Designing a minibinder against a P/Homo B domain-containing protein

The target, a P/Homo B domain-containing protein from Betaproteobacteria: MKIRTAAALMVSLGMASSAVAASFSYSGPPVPIPEAADLSGANPGAQVGAPITVSGLTQPVGKVVISIDGTACTDAPGATTVGIDHTFVSDLVLTLRAPDGTEVVIGQWADGGGNNLCQVVFDDAEAAQLLTVPSVNAPFTGRYRPFSPLSAFAGRPANGTWTLLAQDFFSEDTGSIRAWSIDITSAQASAPTPVPTLSEWALIGLSSLMAAIAVARVRRRQH

The starting minibinder: NDDDEEIMMKILFLMAMIKKLQFVLKKLDDDGDDDDEKKKKKEKIEKMLKSKEEQLIKLMMMMQ

The two are predicted to dock like this:
């Protein structure tokens, strides 16, 4: 049996550390977040966004980290020194949109009840989620794992418009997006894609074949 | 899995609504003065809260 194999095509993947992260900050005016029409959750306010234009990166996204900023943290309603002022932050769904249109929900209704997000970092490396923080600890601050992983952006185009989106799903409370930033670490250039070894290709192929045979045999036995 | 994920998202949404409705009721109770309009609002919110709690229970039973 002649095994003409890709094993001689074993290509090392250069798994070097990411390049230095580039940081970009929102510099526009406060973006008001319209409240929902009622308390049902079915009639949310208009979704709004605060865009950051990213340029000058030469590689796709390696890693993304998001910060809801702030210069002085307070739970005061309408505070101008916090990254998002809102009188009940659990009303909000926060979403990050990439230049190619990919969206990741980073905060969804389970962010603690109470006022304001200030100096909050969303990083996939963190263990705890913001929703575990009691309301008495407002204004909410610290480092948290996002609701959905930011690694969904890995390998996608980095340059272009990144938008922090907010939508308010319940009436009675209001707020604004005031300050946020994005840190983008680029993937290392020109690393060859790893090619599985011969035994890895053989295992993948054998496992797939065995699964197909098992399915076919089960179906035949049922007749 | 997709069905379980969808049900879990509905559960999280209902929990958020219940938390918000409880908060609004607490604000109305703390406001002090009860006129007819405030009583109507409290009754409406209490009805919504009961309805959403029943929906939550039904969804949680579907996960069993």
């Amino acid at each position: 049996m002649k095994i003409r194999t890709a094993a001689a095509l074993m290509v090392s993947l250069g798994m070097a550390s990411s390049a230095v992260a580039a940081s970009f900050s929102y510099s526009g005016p406060p973006v008001p977040i319209p409240e929902a029409a009622d308390l049902s959750g079915a009639n949310p306010g208009a979704q709004v966004g605060a865009p950051i234009t990213v340029s000058g990166l030469t590689q796709p996204v390696g890693k993304v980290v998001i910060s809801i900023d702030g210069t002085a943290c307070t739970d005061a309603p309408g505070a101008t020194t916090v990254g998002i002022d809102h009188t009940f932050v659990s009303d909000l769904v926060l979403t990050l949109r990439a230049p190619d249109g990919t969206e990741v929900v980073i905060g969804q209704w389970a962010d603690g009840g109470g006022n304001n997000l200030c100096q909050v970092v969303f990083d996939d490396a963190e263990a705890a989620q913001l929703l575990t923080v009691p309301s008495v600890n407002a204004p909410f601050t610290g480092r948290y794992r996002p609701f959905s992983p930011l690694s969904a952006f890995a390998g996608r185009p980095a340059n272009g418009t990144w938008t922090l989106l907010a939508q308010d799903f319940f009436s009675e409370d209001t707020g604004s997006i005031r300050a946020w930033s994005i840190d983008i670490t680029s993937a290392q250039a020109s690393a060859p894609t790893p090619v599985p070894t011969l035994s890895e290709w053989a295992l993948i192929g054998l496992s797939s074949l065995m699964a197909a045979i098992a399915v076919a045999r089960v179906r035949r036995r049922q007749h | 899995n997709d069905d379980d994920e969808e049900i879990m998202m509905k559960i999280l949404f209902l929990m958020a609504m219940i938390k918000k409705l409880q908060f609004v009721l607490k604000k109305l109770d703390d406001d002090g003065d009860d006129d007819d309009e405030k009583k109507k609002k409290k009754e409406k919110i209490e009805k919504m809260l009961k309805s959403k709690e029943e929906q939550l229970i039904k969804l949680m039973m579907m996960m069993q």

All structures and binding outcomes here are computed predictions, with no experiment behind them.

What happens when the starting design, our initial template, takes K20T+K27I in its first helix? Binding is predicted to be severely impaired, and the model cannot place the binder reliably. Binder K20 had rested against target L39, F88, D91 and F170, formed salt bridges with D91 and D173, and hydrogen-bonded to the S171 backbone. Short, neutral threonine can hardly replace that. K27 only grazed the target, making K20 the likelier loss.

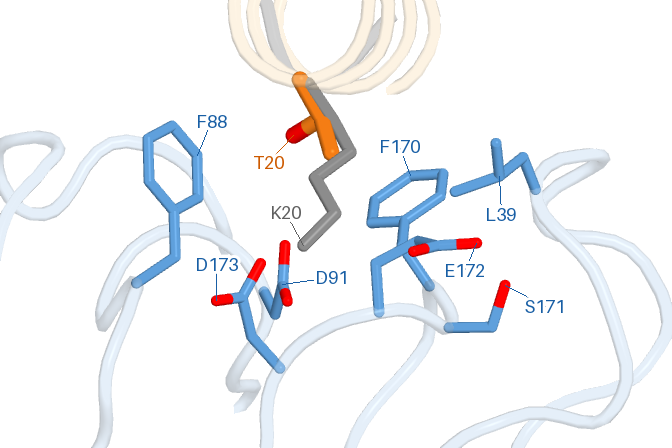
K20T overlaid on the template's pose near target D91 and D173, with the old side chain gray, the new orange and target residues blue. Throughout, dashed lines are the polar contacts of just the one model drawn; a bond that most other predictions lack is treated as absent in the text.

How does L21F+M48K, with a change in each helix, fare? By the model it is far less likely to bind, and its placement is uncertain. Both original residues touched target L39, and M48 also met S40. Extra bulk or charge may suit this patch poorly.

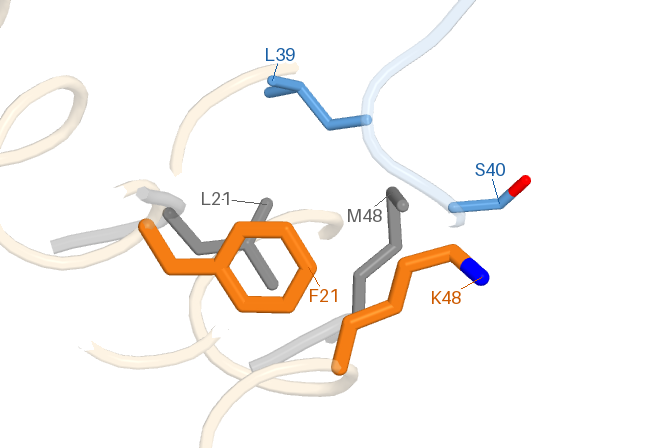
L21F+M48K beside target L39 and S40.

What about L21I+F23Y? Predicted binding is essentially unchanged, so the template stays. Isoleucine only brushes target L39, while tyrosine keeps the binder's ring against target F88.

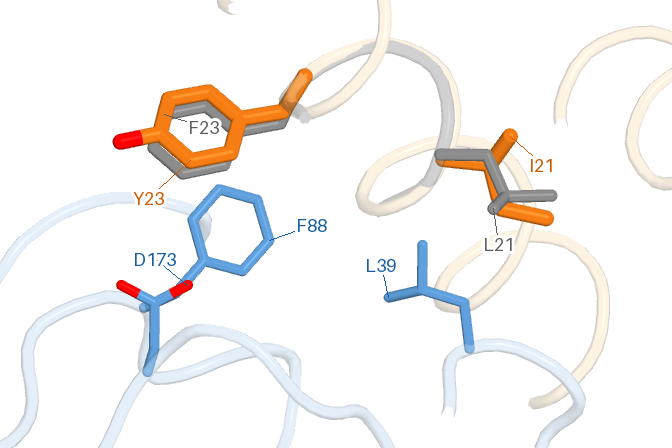
L21I+F23Y with target L39, F88 and D173.

And F23Y+M48V? The model sees no real difference. Y23 again lies against target F88, and the smaller V48 nearly lets go of target L39 and S40, suggesting that methionine's close fit is dispensable.

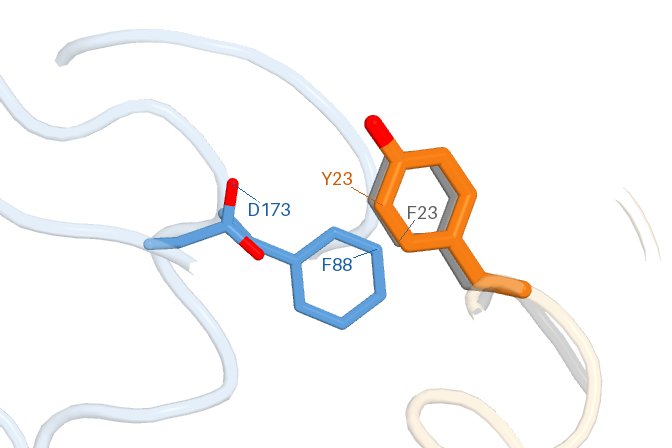
F23Y near target F88 and D173.

What does M48R+K52H do in the second helix? It is predicted to impair binding sharply, leaving no trustworthy pose. Binder K52 had only skimmed target S40. With valine tolerated at 48 but both lysine and arginine in failing variants, positive charge beside target L39 is a plausible problem.

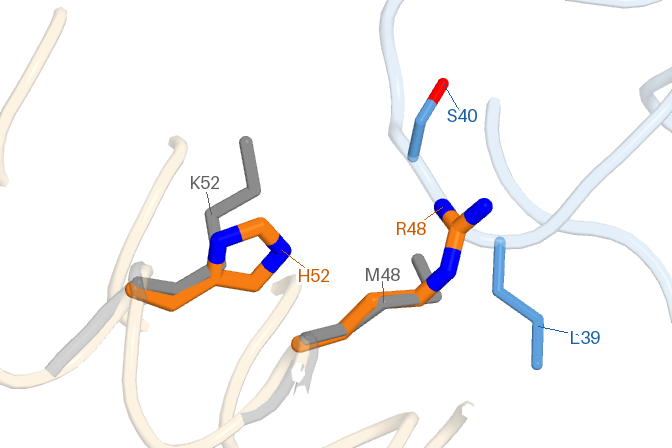
M48R+K52H overlaid on the template's pose at target L39 and S40.

Where does F23H+E46Q lead? It is predicted to improve binding and becomes the template. Histidine keeps a ring against target F88 and adds a hydrogen bond to D173, which phenylalanine's side chain cannot make. Binder K27 also gains a hydrogen bond to the target's E172 backbone. Position 46 has no lasting target contact either way, though its contribution is not isolated.

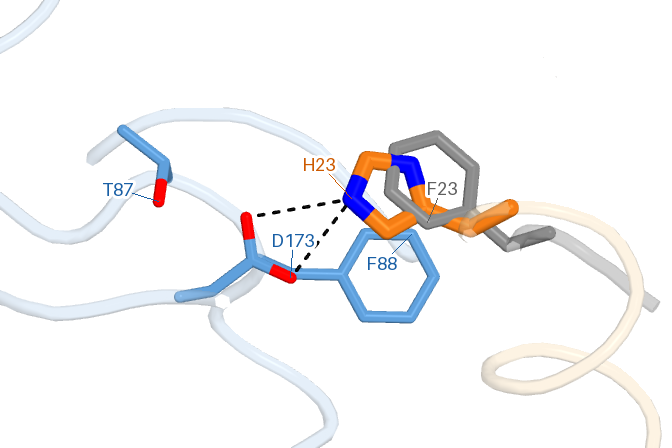
F23H among target T87, F88 and D173.

How does the first helix respond to F13D+K19E+H23V? The model finds binding much less likely and settles on no reliable arrangement. Binder F13 had nestled against target G41, W109 and F170, K19 had a salt bridge with D111, and H23 met F88. Removing both rings while bringing negative charge to an acidic surface offers several possible causes.

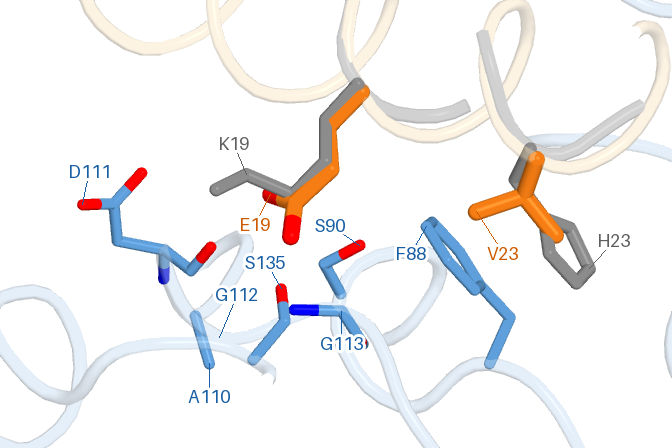
K19E+H23V overlaid on the template's pose near target F88 and D111.

What comes of M9Q+M15K+M17T, also in the first helix? This variant is more likely to bind, by the model, and is carried forward. Q9 still touches target F147, K15 has no consistent contact, and T17 keeps target F170 but gives up S40. Binder F13 loses F170, and K27 loses its hydrogen bond. The contacts do not explain the gain.

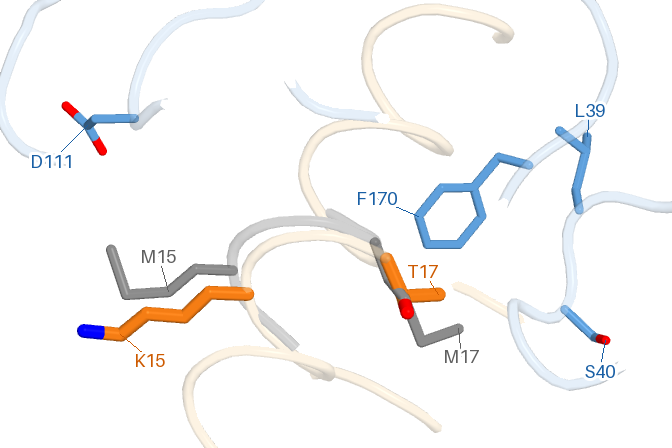
M15K+M17T with target S40, D111 and F170.

What is the effect of Q9L+L21V+K41P? Predicted binding drops steeply. Binder positions 9 and 12 both leave target F147, V21 hardly reaches L39, and the salt bridge from binder K41 to target E172 disappears. Proline may also distort the second helix. F13 regains target F170, evidently without compensating.

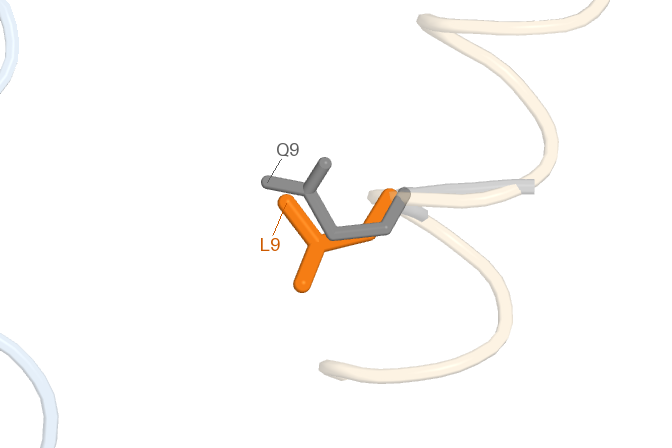
Q9L, with the old binder overlaid on the new pose and no target residue close enough to draw.

How about K19R+K41M+K52S? This step is predicted to impair binding greatly, and the binder sits differently. R19 leaves target D111 for the site binder K20 held, pairing with D91 and D173. M41 and S52 make no sustained contact. Arginine may be competing for the acidic site while the second helix loses its hold.

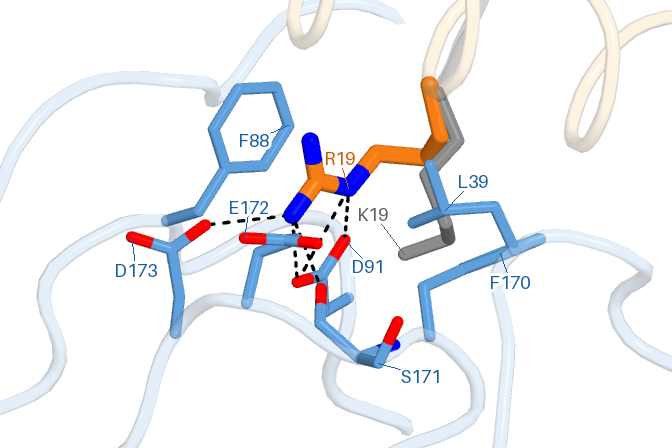
R19 from K19R near target D91 and D173, with the old binder overlaid on the new pose.

What follows from L12K+K20E? Binding becomes far less likely in the model, with another shifted pose. K12 abandons target F147, and E20 merely grazes L39. A glutamate would be expected to repel target D91 and D173, the very residues lysine paired with.

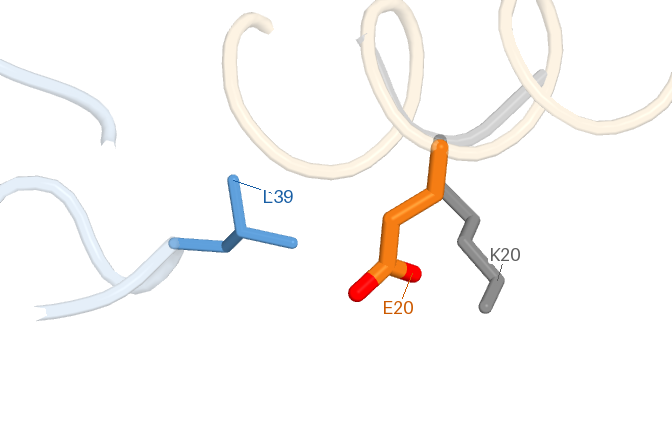
K20E near target L39, with the old binder overlaid on the new pose.

What does the first helix make of A16F+K20Y? The predicted loss of binding is large, and no dependable pose emerges. Phenylalanine may crowd the spot where little A16 met target W109, while tyrosine cannot supply K20's salt bridges.

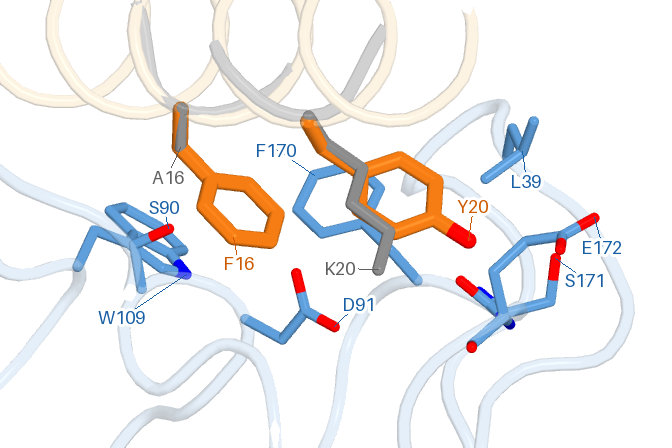
A16F+K20Y overlaid on the template's pose near target W109 and D91.

How does L12E+K41E turn out? It is predicted to impair binding. E12 trades a hydrophobic contact with target F147 for a faint one with A110. E41 puts like charges together at target E172, replacing a salt bridge, and binder I45 slips off target L39.

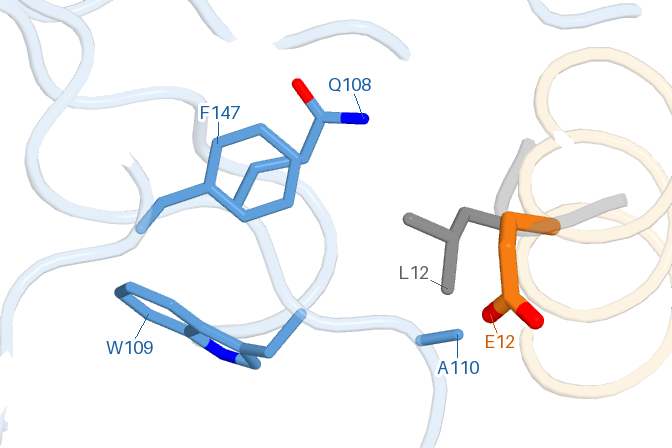
L12E near target A110 and F147.

What if the first helix takes K19R+K20R? By the model, it is much less likely to bind. Yet R19 keeps the salt bridge to target D111, and R20 retains lysine's partners. Binder H23 loses its hydrogen bond to target D173, and I45 loses L39. Bulkier arginines may disturb the fit, but the contacts only partly account for so large a drop.

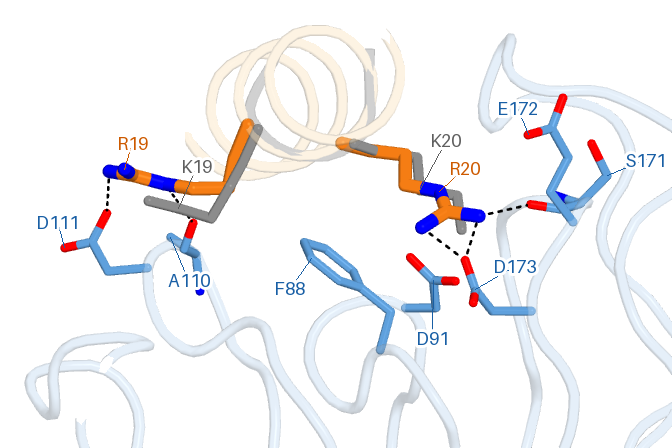
K19R+K20R with target D91, D111 and D173.

Where does V24L+K52E leave the design? Binding is predicted to weaken. L24 touches target L39 and E172 just as valine did, but E52 loses the light contact with target S40, and binder I45 again parts from L39. The second helix may be seated less well.

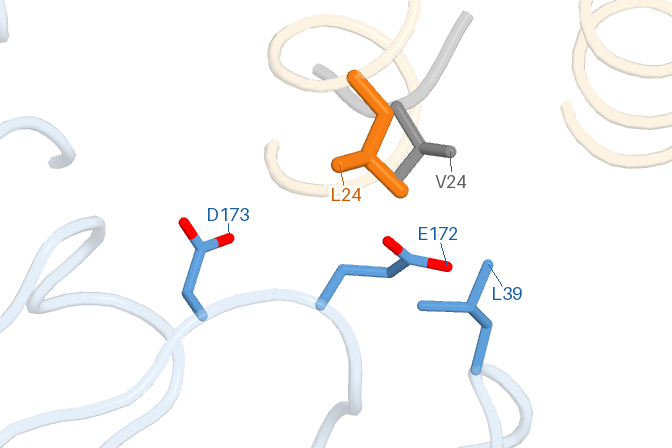
V24L beside target L39 and E172.

What do we get from K19N+L21Q? The model favors binding more, making this the new template. N19 gives up the salt bridge to target D111 but stays against it, hydrogen-bonding to S90 and the G112 backbone. Q21 replaces a hydrophobic contact with a hydrogen bond to the target's L39 backbone. Binder A16 gains a backbone hydrogen bond with target A110, and F13 regains F170, although both leave W109 and H23 loses its bond to D173. Amides seem well suited to the exposed backbone of these loops.

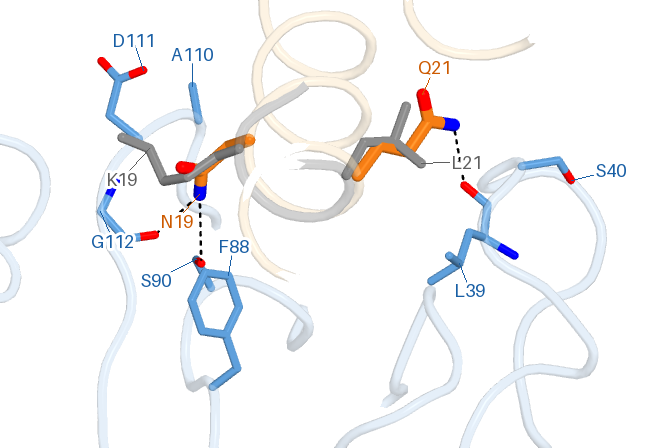
K19N+L21Q with target L39, S90, D111 and G112.

What does K20E+Q21N bring? It is predicted to impair binding badly, and the binder finds no convincing position. Glutamate again reverses the charge facing target D91 and D173, and the shorter asparagine may not reach the L39 backbone.

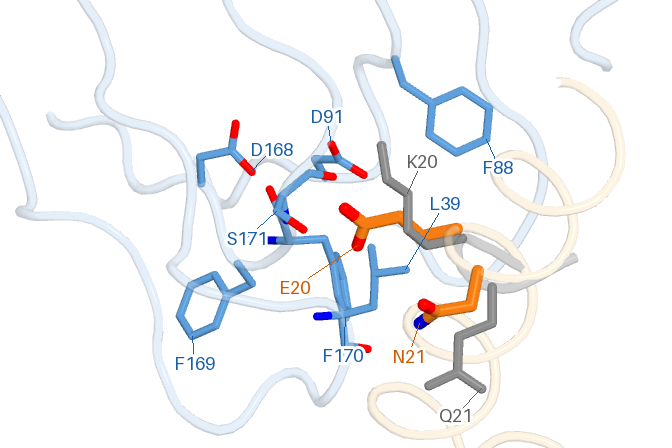
K20E+Q21N overlaid on the template's pose near target L39 and D91.

How does F13H+V24I compare? It is predicted to improve binding, and both changes are kept. H13 stays against target G41 and F169 and loses F170, but adds a hydrogen bond to the G41 backbone. I24 keeps valine's contacts with target L39 and E172. The new bond may explain the gain, though neither change is tested alone.

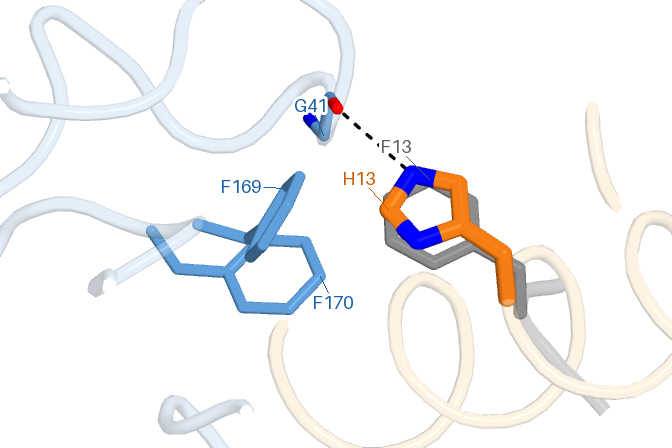
F13H with target G41, F169 and F170.

That template is the best design overall, with a confidently modelled interface and far better predicted binding than the start. It carries M9Q+F13H+M15K+M17T+K19N+L21Q+F23H+V24I+E46Q.

Its sequence: NDDDEEIMQKILHLKATINKQQHILKKLDDDGDDDDEKKKKKEKIQKMLKSKEEQLIKLMMMMQ

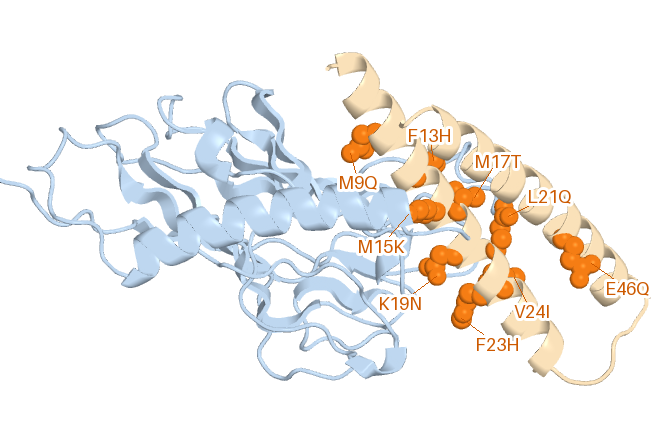
The final complex, with the target pale blue, the binder pale orange and changed side chains as orange spheres.

So what does this target want? The predictions favor, above all, lysine at binder position 20, reaching past target F88 and F170 to D91 and D173. Every variant replacing it does far worse, even with arginine, though each carries another change too. They also favor keeping binder K41 opposite target E172, and hydrophobic side chains at binder 12, against target F147, and at 24 and 45, against L39.

Around these, the model prefers polar groups that can reach the target's loops: binder H13 for the G41 backbone, N19 for S90 and G112, and Q21 for the L39 backbone. It also favors small residues at binder 16 and 17 against target F170, a ring at 23 against F88, and K52, which ends up hydrogen-bonded to the target's S40 backbone. The predictions argue against acidic residues facing the target's aspartates and E172, charge at binder 12 or 48, arginine at 19, bulk at 16 and proline at 41, bearing in mind that all these changes came in combinations.